Biochemist: The target is an AsnC family transcriptional regulator from Pseudomonadota.

Target sequence: METLDRFDLAILNELQNDGRLSNAELATRVGLSAAPCWRRVKALEESGFITGYRAEINRQKMGLGVLAFVRLDANRNSGDVLHALEEAIRQIPEVISCHYISGTGTFELQVVSRDLHTFSQFAREVLINLPNVKDLHTSFSLGEVKASSALPLGHLQPQPTTATPPRSRP

Starting binder sequence: MVELPEEESERVLKAAYDASKRDPDIIVQVNMFRDENGDLIVIIIITTPEGVLIVVYRIPKPN

Predicted structure:
């Protein structure tokens, strides 16, 4: 189902803020009885609007004190070369996210390490040696100002002002 | 720009990184690339209100 109604949106909003809500508590919060709520959640999962549920782990408490933002520039990006680099990156557990960003062969990586020395060794021994890597540009997180946040879903509310408004003529 | 041995350069990086956590006016960036001879060039860029310090070290390619 591609069209989301107000209950679907409410379910998405509640679950993206607390994925451990019981079905009963979720149903209460969104104004449904338990069975319809459960069916809607299943539909959202099956249709792919909900892609999964994961614990958020505190990296500082896990001893991963360094978070680095690495811009990786690659030489001359053909499709085959780019694909090989992407696959190599996917295999690196220290890289916790990677985006191919606008530009010429540029990837934005988030890398975690225990400490700065470990990160320096990792960059010099692993990242710079990835296929066709030209340059690395690293900045370090100084603090998390805002954690991963819920997606803003307000544009999907039931009365969009821009949905097919017949303004002019005939 | 100052070229220093690897060990001293990494100590400078550590000190600047630690300072940047306490003082948002200190910015630390690290760039690296291989030059035409295959040597790894590591550039540590430390920006403060007083100016920019650039520390560079080189790791020769393996024989």
């Amino acid at each position: 189902m591609e069209t989301l109604d107000r209950f679907d949106l409410a379910i998405l909003n509640e679950l993206q803020n607390d994925g451990r809500l019981s079905n009963a508590e979720l149903a209460t919060r969104v104004g449904l009885s338990a069975a319809p709520c459960w069916r809607r959640v299943k539909a959202l999962e099956e249709s792919g609007f909900i892609t999964g549920y994961r614990a958020e782990i505190n990296r500082q408490k896990m001893g991963l004190g360094v978070l680095a933002f690495v811009r990786l520039d690659a030489n001359r990006n053909s499709g085959d070369v780019l694909h090989a680099l992407e696959e190599a990156i996917r295999q690196i557990p220290e890289v916790i996210s990677c985006h191919y960003i606008s530009g010429t062969g540029t990837f934005e990586l988030q890398v975690v390490s225990r400490d700065l020395h470990t990160f320096s060794q990792f960059a010099r021994e692993v990242l710079i040696n990835l296929p066709n890597v030209k340059d690395l540009h690293t900045s370090f997180s100084l603090g998390e100002v805002k954690a991963s946040s819920a997606l803003p879903l307000g544009h999907l509310q039931p009365q969009p002002t821009t949905a097919t408004p017949p303004r002019s003529r005939p | 720009m100052v070229e220093l041995p690897e060990e001293e350069s990494e100590r400078v990086l550590k000190a600047a990184y630690d300072a940047s956590k306490r003082d948002p006016d200190i910015i630390v960036q690290v760039n690296m690339f291989r030059d035409e001879n295959g040597d790894l060039i590591v550039i540590i860029i430390i920006t403060t209100p007083e100016g920019v310090l650039i520390v560079v070290y080189r790791i020769p390619k393996p024989n």

Structural biologist: Every structure and binding outcome here is a computational prediction, not a measurement.

Biochemist: With the starting binder as the reference, does E6M improve binding?

Structural biologist: Yes, predicted binding improves. E6, in the binder's helix, forms a salt bridge with the target's R124, whereas methionine lies against that arginine. The binder's E10 takes over the salt bridge, and its Y57 replaces I59 alongside R124. The gain may come from giving the arginine's hydrocarbon stem a nonpolar neighbour while its charge stays paired. This mutant becomes the reference.

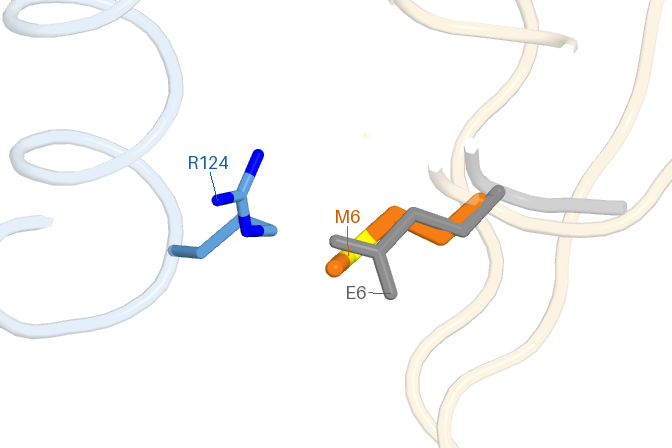
E6M beside target R124, with the old side chain in gray, the new one in orange and the target in blue. Dashes in these pictures mark polar contacts in a single prediction; the discussion ignores those that don't recur across predictions.

Biochemist: Does F33L raise binding?

Structural biologist: It doesn't; it is predicted to lower it. F33, on the binder's second strand, rests against the target's D135. The smaller leucine only grazes target I128, K134 and D135, and binder M32 loses its contact with I128. The ring may help seat this stretch of strand, and we keep it.

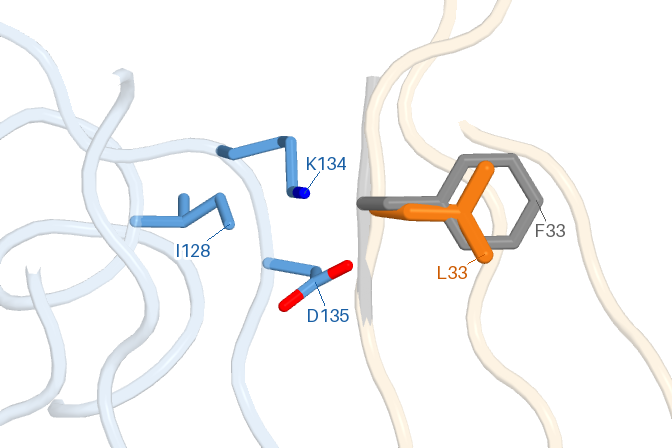
F33L with target I128, K134 and D135.

Biochemist: What would you expect from E10L together with R34T?

Structural biologist: Expect much weaker binding. In the reference, binder E10 hydrogen-bonds to target S120 and pairs with R124, while binder R34, on the second strand, hydrogen-bonds to target N129. Leucine cannot make such bonds, and threonine has far less reach than arginine. The mutant has no reliably modelled placement, and I can't separate the two effects.

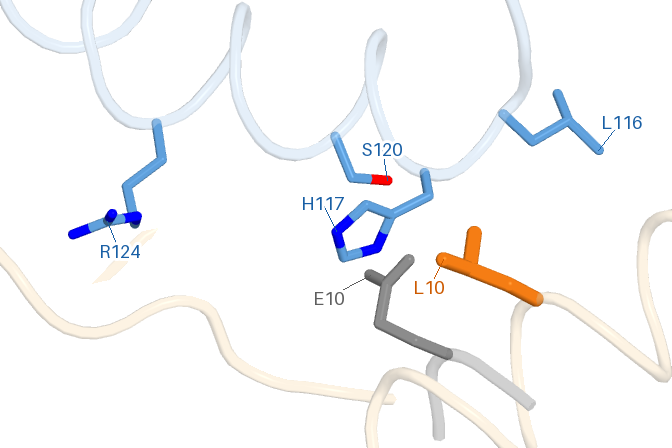
E10L with target L116, H117, S120 and R124.

Biochemist: Briefly, what do E10Q, L13V and L40M do to binding?

Structural biologist: They impair it severely in the prediction, leaving no trustworthy complex. Glutamine removes the charge that pairs with target R124. Valine shortens a helix side chain that meets target L116, and methionine replaces a third-strand leucine lying against target R124 and I128. Any of these could contribute.

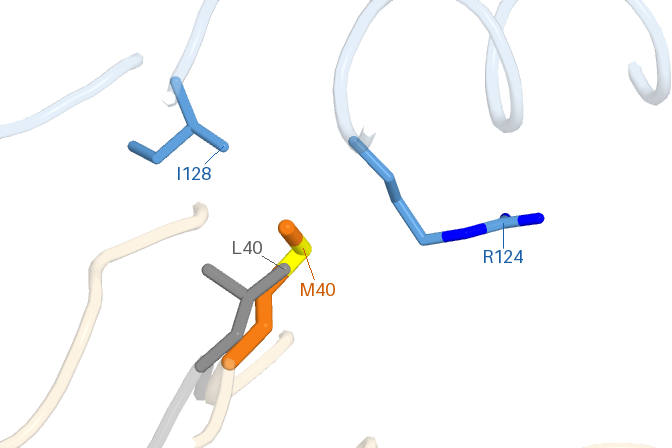
L40M with target R124 and I128.

Biochemist: Does M32I retain, exceed or fall short of the reference's binding?

Structural biologist: Its predicted binding falls short. From the second strand, M32 nestles among the target's A123, R124, I128 and L136, and shares a backbone hydrogen bond with L136. Isoleucine keeps all of this except the R124 contact. Binder V42 now meets R124, but apparently doesn't make up for methionine's longer, more flexible reach.

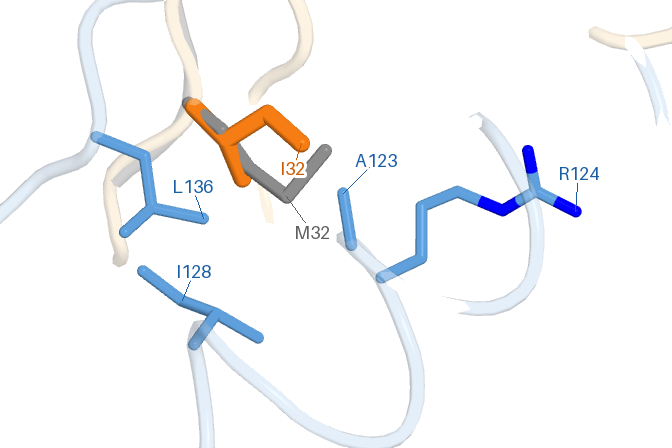
M32I with target A123, R124, I128 and L136.

Biochemist: Compared with the reference, does E10A bind better?

Structural biologist: No, predicted binding declines sharply. Alanine loses both the hydrogen bond to target S120 and the salt bridge to R124, and finds no lasting contact of its own. As this is a single change, it suggests that the glutamate's polar interactions are an important anchor for the binder's helix.

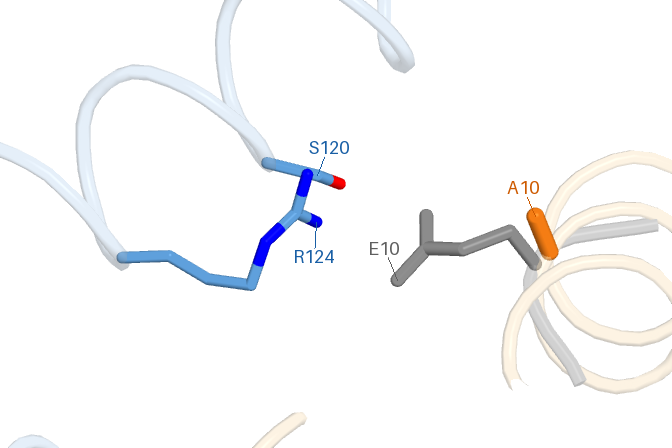
E10A with target S120 and R124.

Biochemist: Tell me whether M6W with S20W raises binding.

Structural biologist: It doesn't; computed binding drops steeply. Both sites are on the binder's helix, where M6 leans on target R124 and S20 just brushes target L142. Tryptophan may be too bulky at either, but without a dependable model of the complex I can't point to a clash.

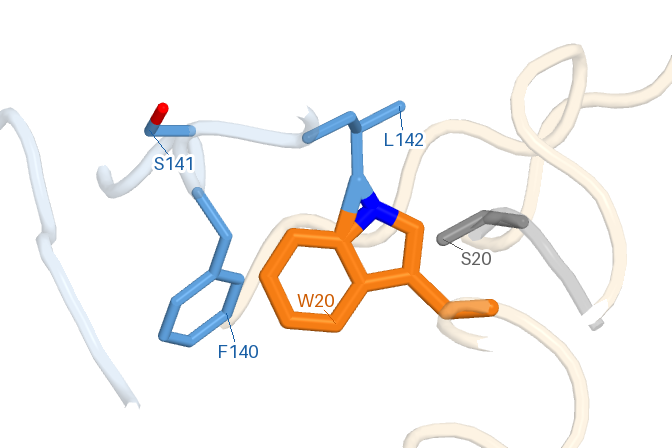
S20W with target F140, S141 and L142.

Biochemist: What would you expect from M6W alone?

Structural biologist: Expect weaker binding, likely. Tryptophan hardly reaches target R124, so a rigid ring seems to follow the arginine less well than methionine does. The loss is smaller than in the double mutant, which suggests that S20W adds harm there.

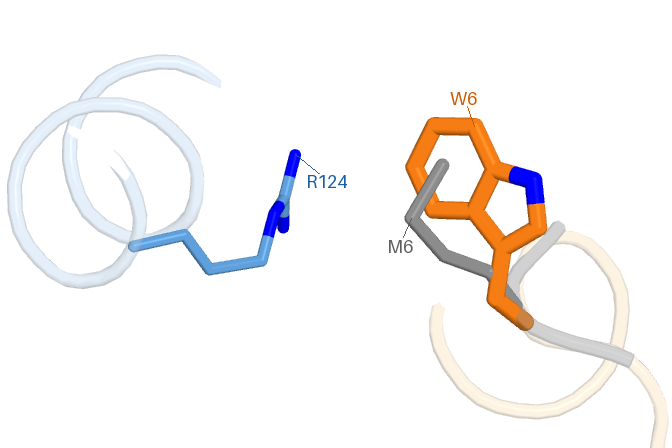
M6W with target R124.

Biochemist: Briefly, E10W and binding?

Structural biologist: It is predicted to impair it. Tryptophan settles against target L116 and H117 but gives up the bonds to S120 and R124. Binder Y57 also loses its hydrogen bond and packing with R124. The ring's new contacts may compensate in part, which would explain why it costs less than alanine.

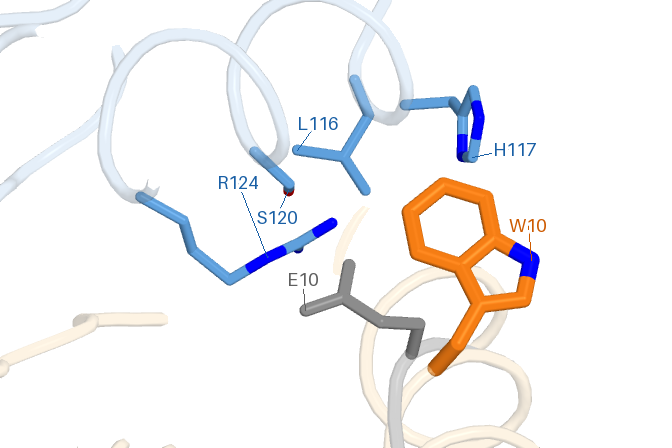
E10W with target L116, H117, S120 and R124.

Biochemist: Does M32R with R34S match, exceed or fall short of the reference?

Structural biologist: It falls far short in predicted binding, with no convincing bound arrangement. M32R puts a charge where methionine fits among the target's nonpolar A123, I128 and L136, and R34S shortens the side chain that reaches target N129. Burying a charge is plausibly costly, but neither change is isolated here.

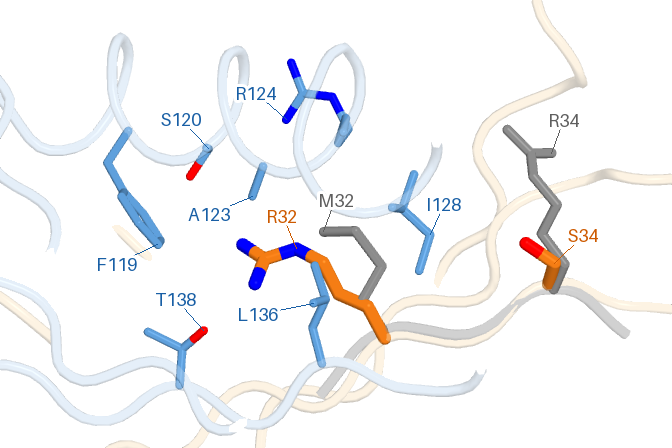
M32R and R34S laid onto the earlier design's pose, with target residues including A123, R124, I128 and L136.

Biochemist: Do K14Q and N31H together improve on the reference?

Structural biologist: Yes, modelled binding improves. On the helix, K14 only skims target L116, while the uncharged glutamine rests against it. On the second strand, histidine preserves the asparagine's hydrogen bond and packing with target H137 and also meets D135. Both add contact, so either may be responsible. We carry both into the new reference, alongside M6.

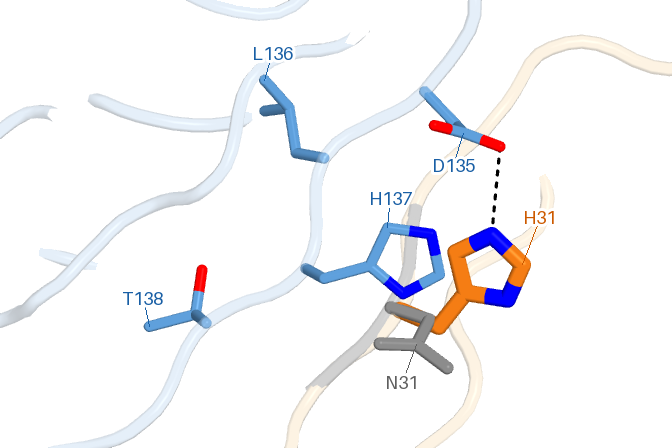
N31H with target D135, L136, H137 and T138.

Biochemist: Does combining L13F, L40Y and I59F raise binding?

Structural biologist: It doesn't; predicted binding falls. Binder F13 keeps target L116 and adds F140. Binder Y40 keeps target I128 but trades R124 for a hydrogen bond to N129. On the fourth strand, F59 presses against target R124, which isoleucine scarcely reaches. These contacts look reasonable and don't explain the decline.

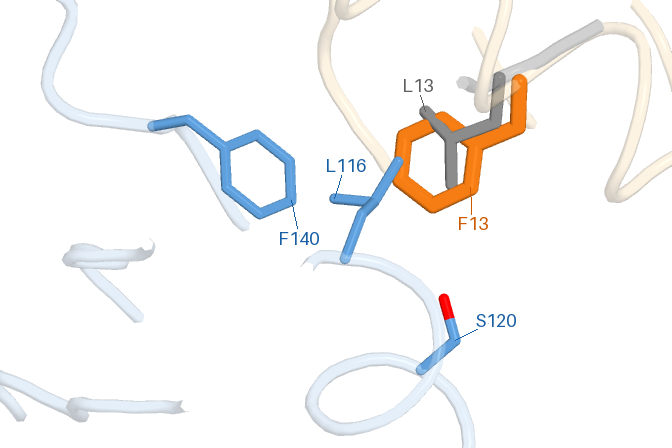
L13F with target L116, S120 and F140.

Biochemist: What should I expect from F33Y?

Structural biologist: Expect roughly unchanged binding. Tyrosine lies against target D135 just as phenylalanine does, and its hydroxyl gains no hydrogen bond to the target. The shared ring probably does the same job in both, and the reference keeps F33.

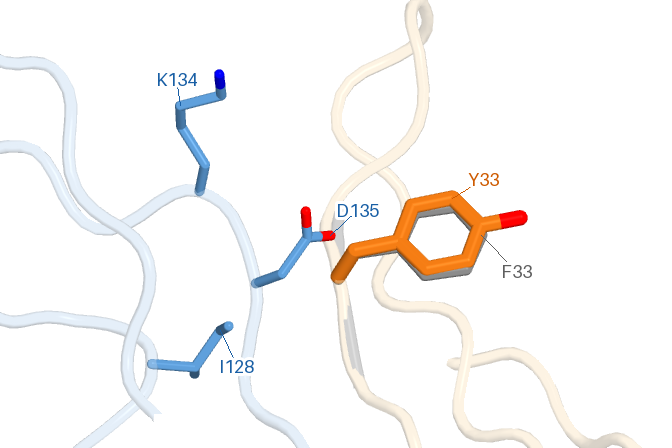
F33Y with target I128, K134 and D135.

Biochemist: In short, how do E10R, L13R and H31W affect binding?

Structural biologist: They are predicted to impair it greatly. Binder R10 loses the bonds to target S120 and R124 and only grazes H117. R13 still meets target L116 and hydrogen-bonds to S120, while W31 preserves the contacts with target D135 and H137. Elsewhere, binder M6 comes away from R124, Y57 loses its hydrogen bond to it, and S20 leaves target L142. I suspect the charge reversal near R124, though it isn't isolated.

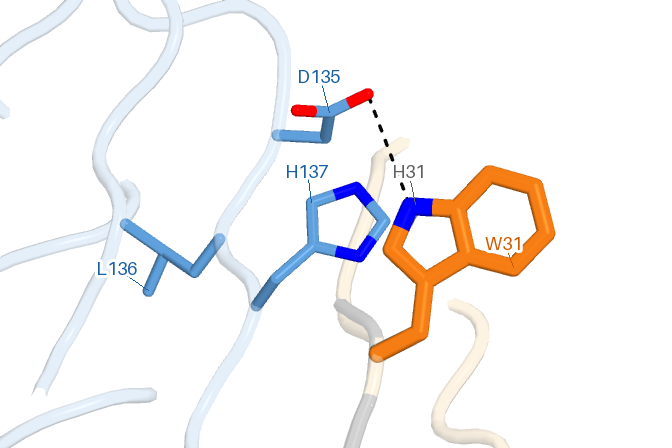
H31W with target D135, L136 and H137.

Biochemist: Does the mutant with Q14M, Y17R and R34A retain, exceed or fall short of the reference's binding?

Structural biologist: It is computed to fall far short, and its position on the target is uncertain. In the reference helix, Q14 meets target L116 and Y17 spans L116 and F140, a nonpolar patch that probably suits a ring better than a charge. Alanine also cannot supply R34's hydrogen bond to target N129. Each change's share is unknown.

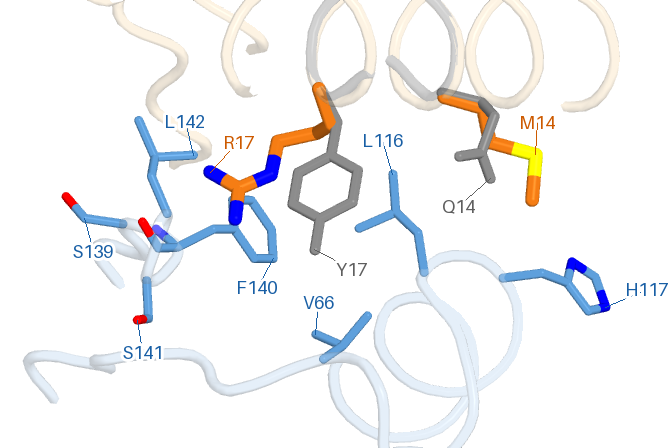
Y17R and Q14M laid onto the earlier design's pose, with target residues including L116, H117, F140 and L142.

Biochemist: Is binding better than the reference's with S20A, I43D and V56R?

Structural biologist: Yes, predicted binding is better. Alanine, like serine, sits against target L142, and may suit that nonpolar neighbour better. Binder Y17 now reaches L142 too, and E10 moves its hydrogen bond from target S120 to H117. Positions 43 and 56, on the third and fourth strands, have no persistent target contact before or after, though they could act indirectly. All three changes enter the reference.

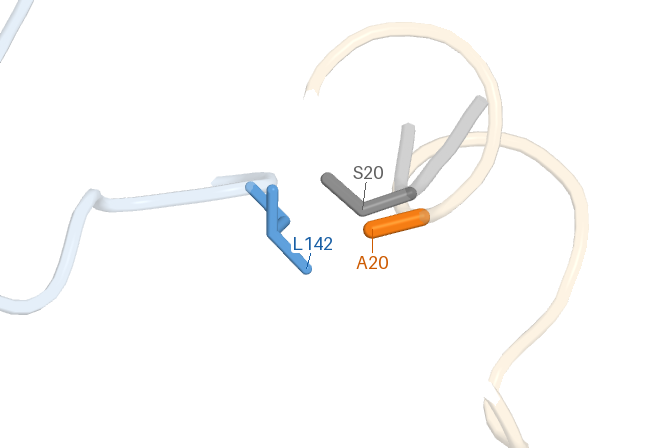
S20A with target L142.

Biochemist: Say whether F33Q raises binding.

Structural biologist: It doesn't; predicted binding is flat. In this reference, F33 only brushes target I128, K134 and D135, and glutamine settles against D135. A ring therefore seems dispensable here, perhaps because a polar side chain also suits the aspartate. F33 stays.

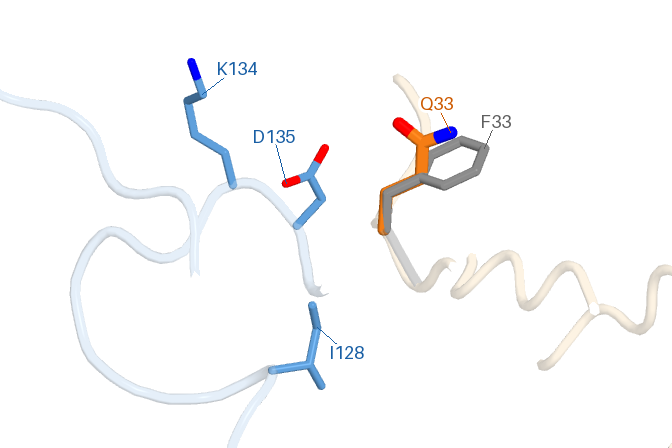
F33Q with target I128, K134 and D135.

Biochemist: What would you expect with Y17R, H31N and R34Y?

Structural biologist: Expect far weaker binding, with no well-defined complex. The mutant removes the ring that covers target L116, F140 and L142. It also replaces H31, which now hydrogen-bonds to target D135 and lies against H137, and R34, the partner of target N129. Both mutants containing Y17R fare badly, but both also alter R34, so the cause stays open.

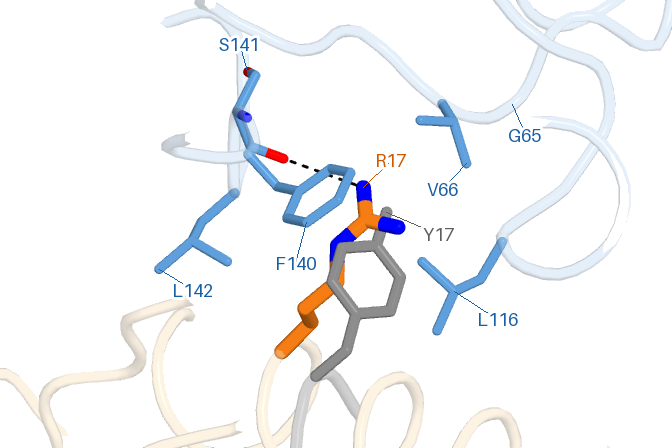
Y17R with target residues including V66, L116, F140 and L142.

Biochemist: Briefly, V30I plus K61A and binding?

Structural biologist: Essentially no predicted effect. On the second strand, isoleucine keeps valine's contact with target F140 and its backbone hydrogen bond to T138, as one might expect of a similar branched residue. Binder position 61, in a loop, makes no lasting target contact either way. Neither change is kept.

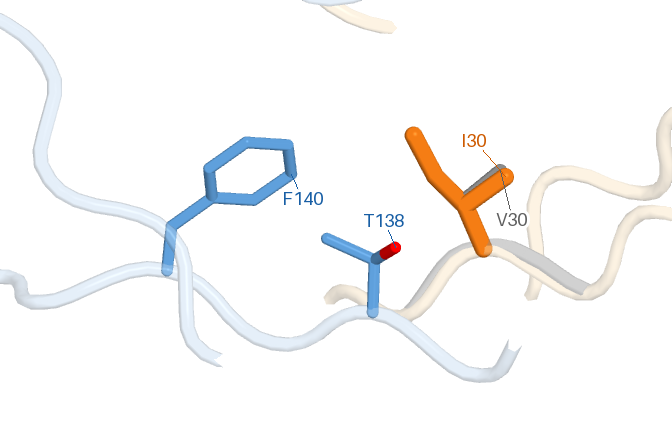
V30I with target T138 and F140.

Biochemist: Which design is best overall?

Structural biologist: The one carrying E6M, K14Q, S20A, N31H, I43D and V56R. It is predicted to bind far better than the start, and its interface is modelled with confidence.

Its sequence: MVELPMEESERVLQAAYDAAKRDPDIIVQVHMFRDENGDLIVDIIITTPEGVLIVRYRIPKPN

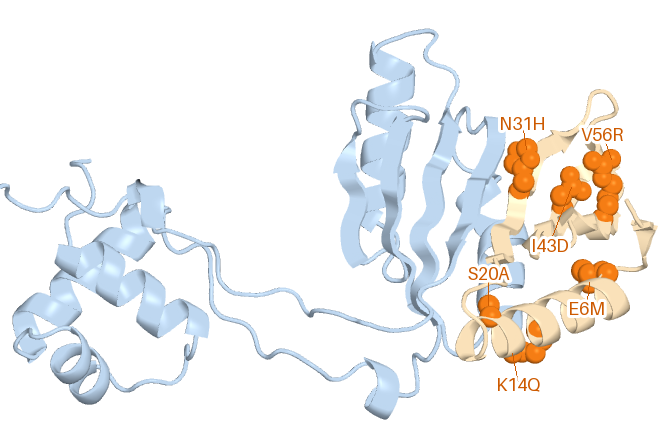
The final complex, with the target in pale blue, the binder in pale orange and side chains that differ from the start as orange spheres.

Biochemist: So what does this target want from a binder?

Structural biologist: The predictions favor a strand whose backbone pairs with target L136 and T138, through binder positions 32 and 30. Position 32 prefers flexible methionine to isoleucine, while 30 accepts valine or isoleucine. Histidine at 31 engages target D135 and H137, and arginine at 34 reaches N129, though neither is assessed alone. Position 33 tolerates phenylalanine, tyrosine or glutamine, but does worse with leucine.

They also favor surrounding target R124, with binder E10 answering its charge and M6, M32, L40 and Y57 lying along it. Further along the helix, binder L13, Q14, an aromatic Y17 and a small A20 cover the target's nonpolar L116, F140 and L142.

Above all, the predictions argue against losing the glutamate at 10. They also disfavor tryptophan at 6 and probably at 20. Less certainly, since the evidence comes from combined changes, they warn against arginine at 17 or 32, replacing R34, and putting aromatic rings at 13, 40 and 59 together.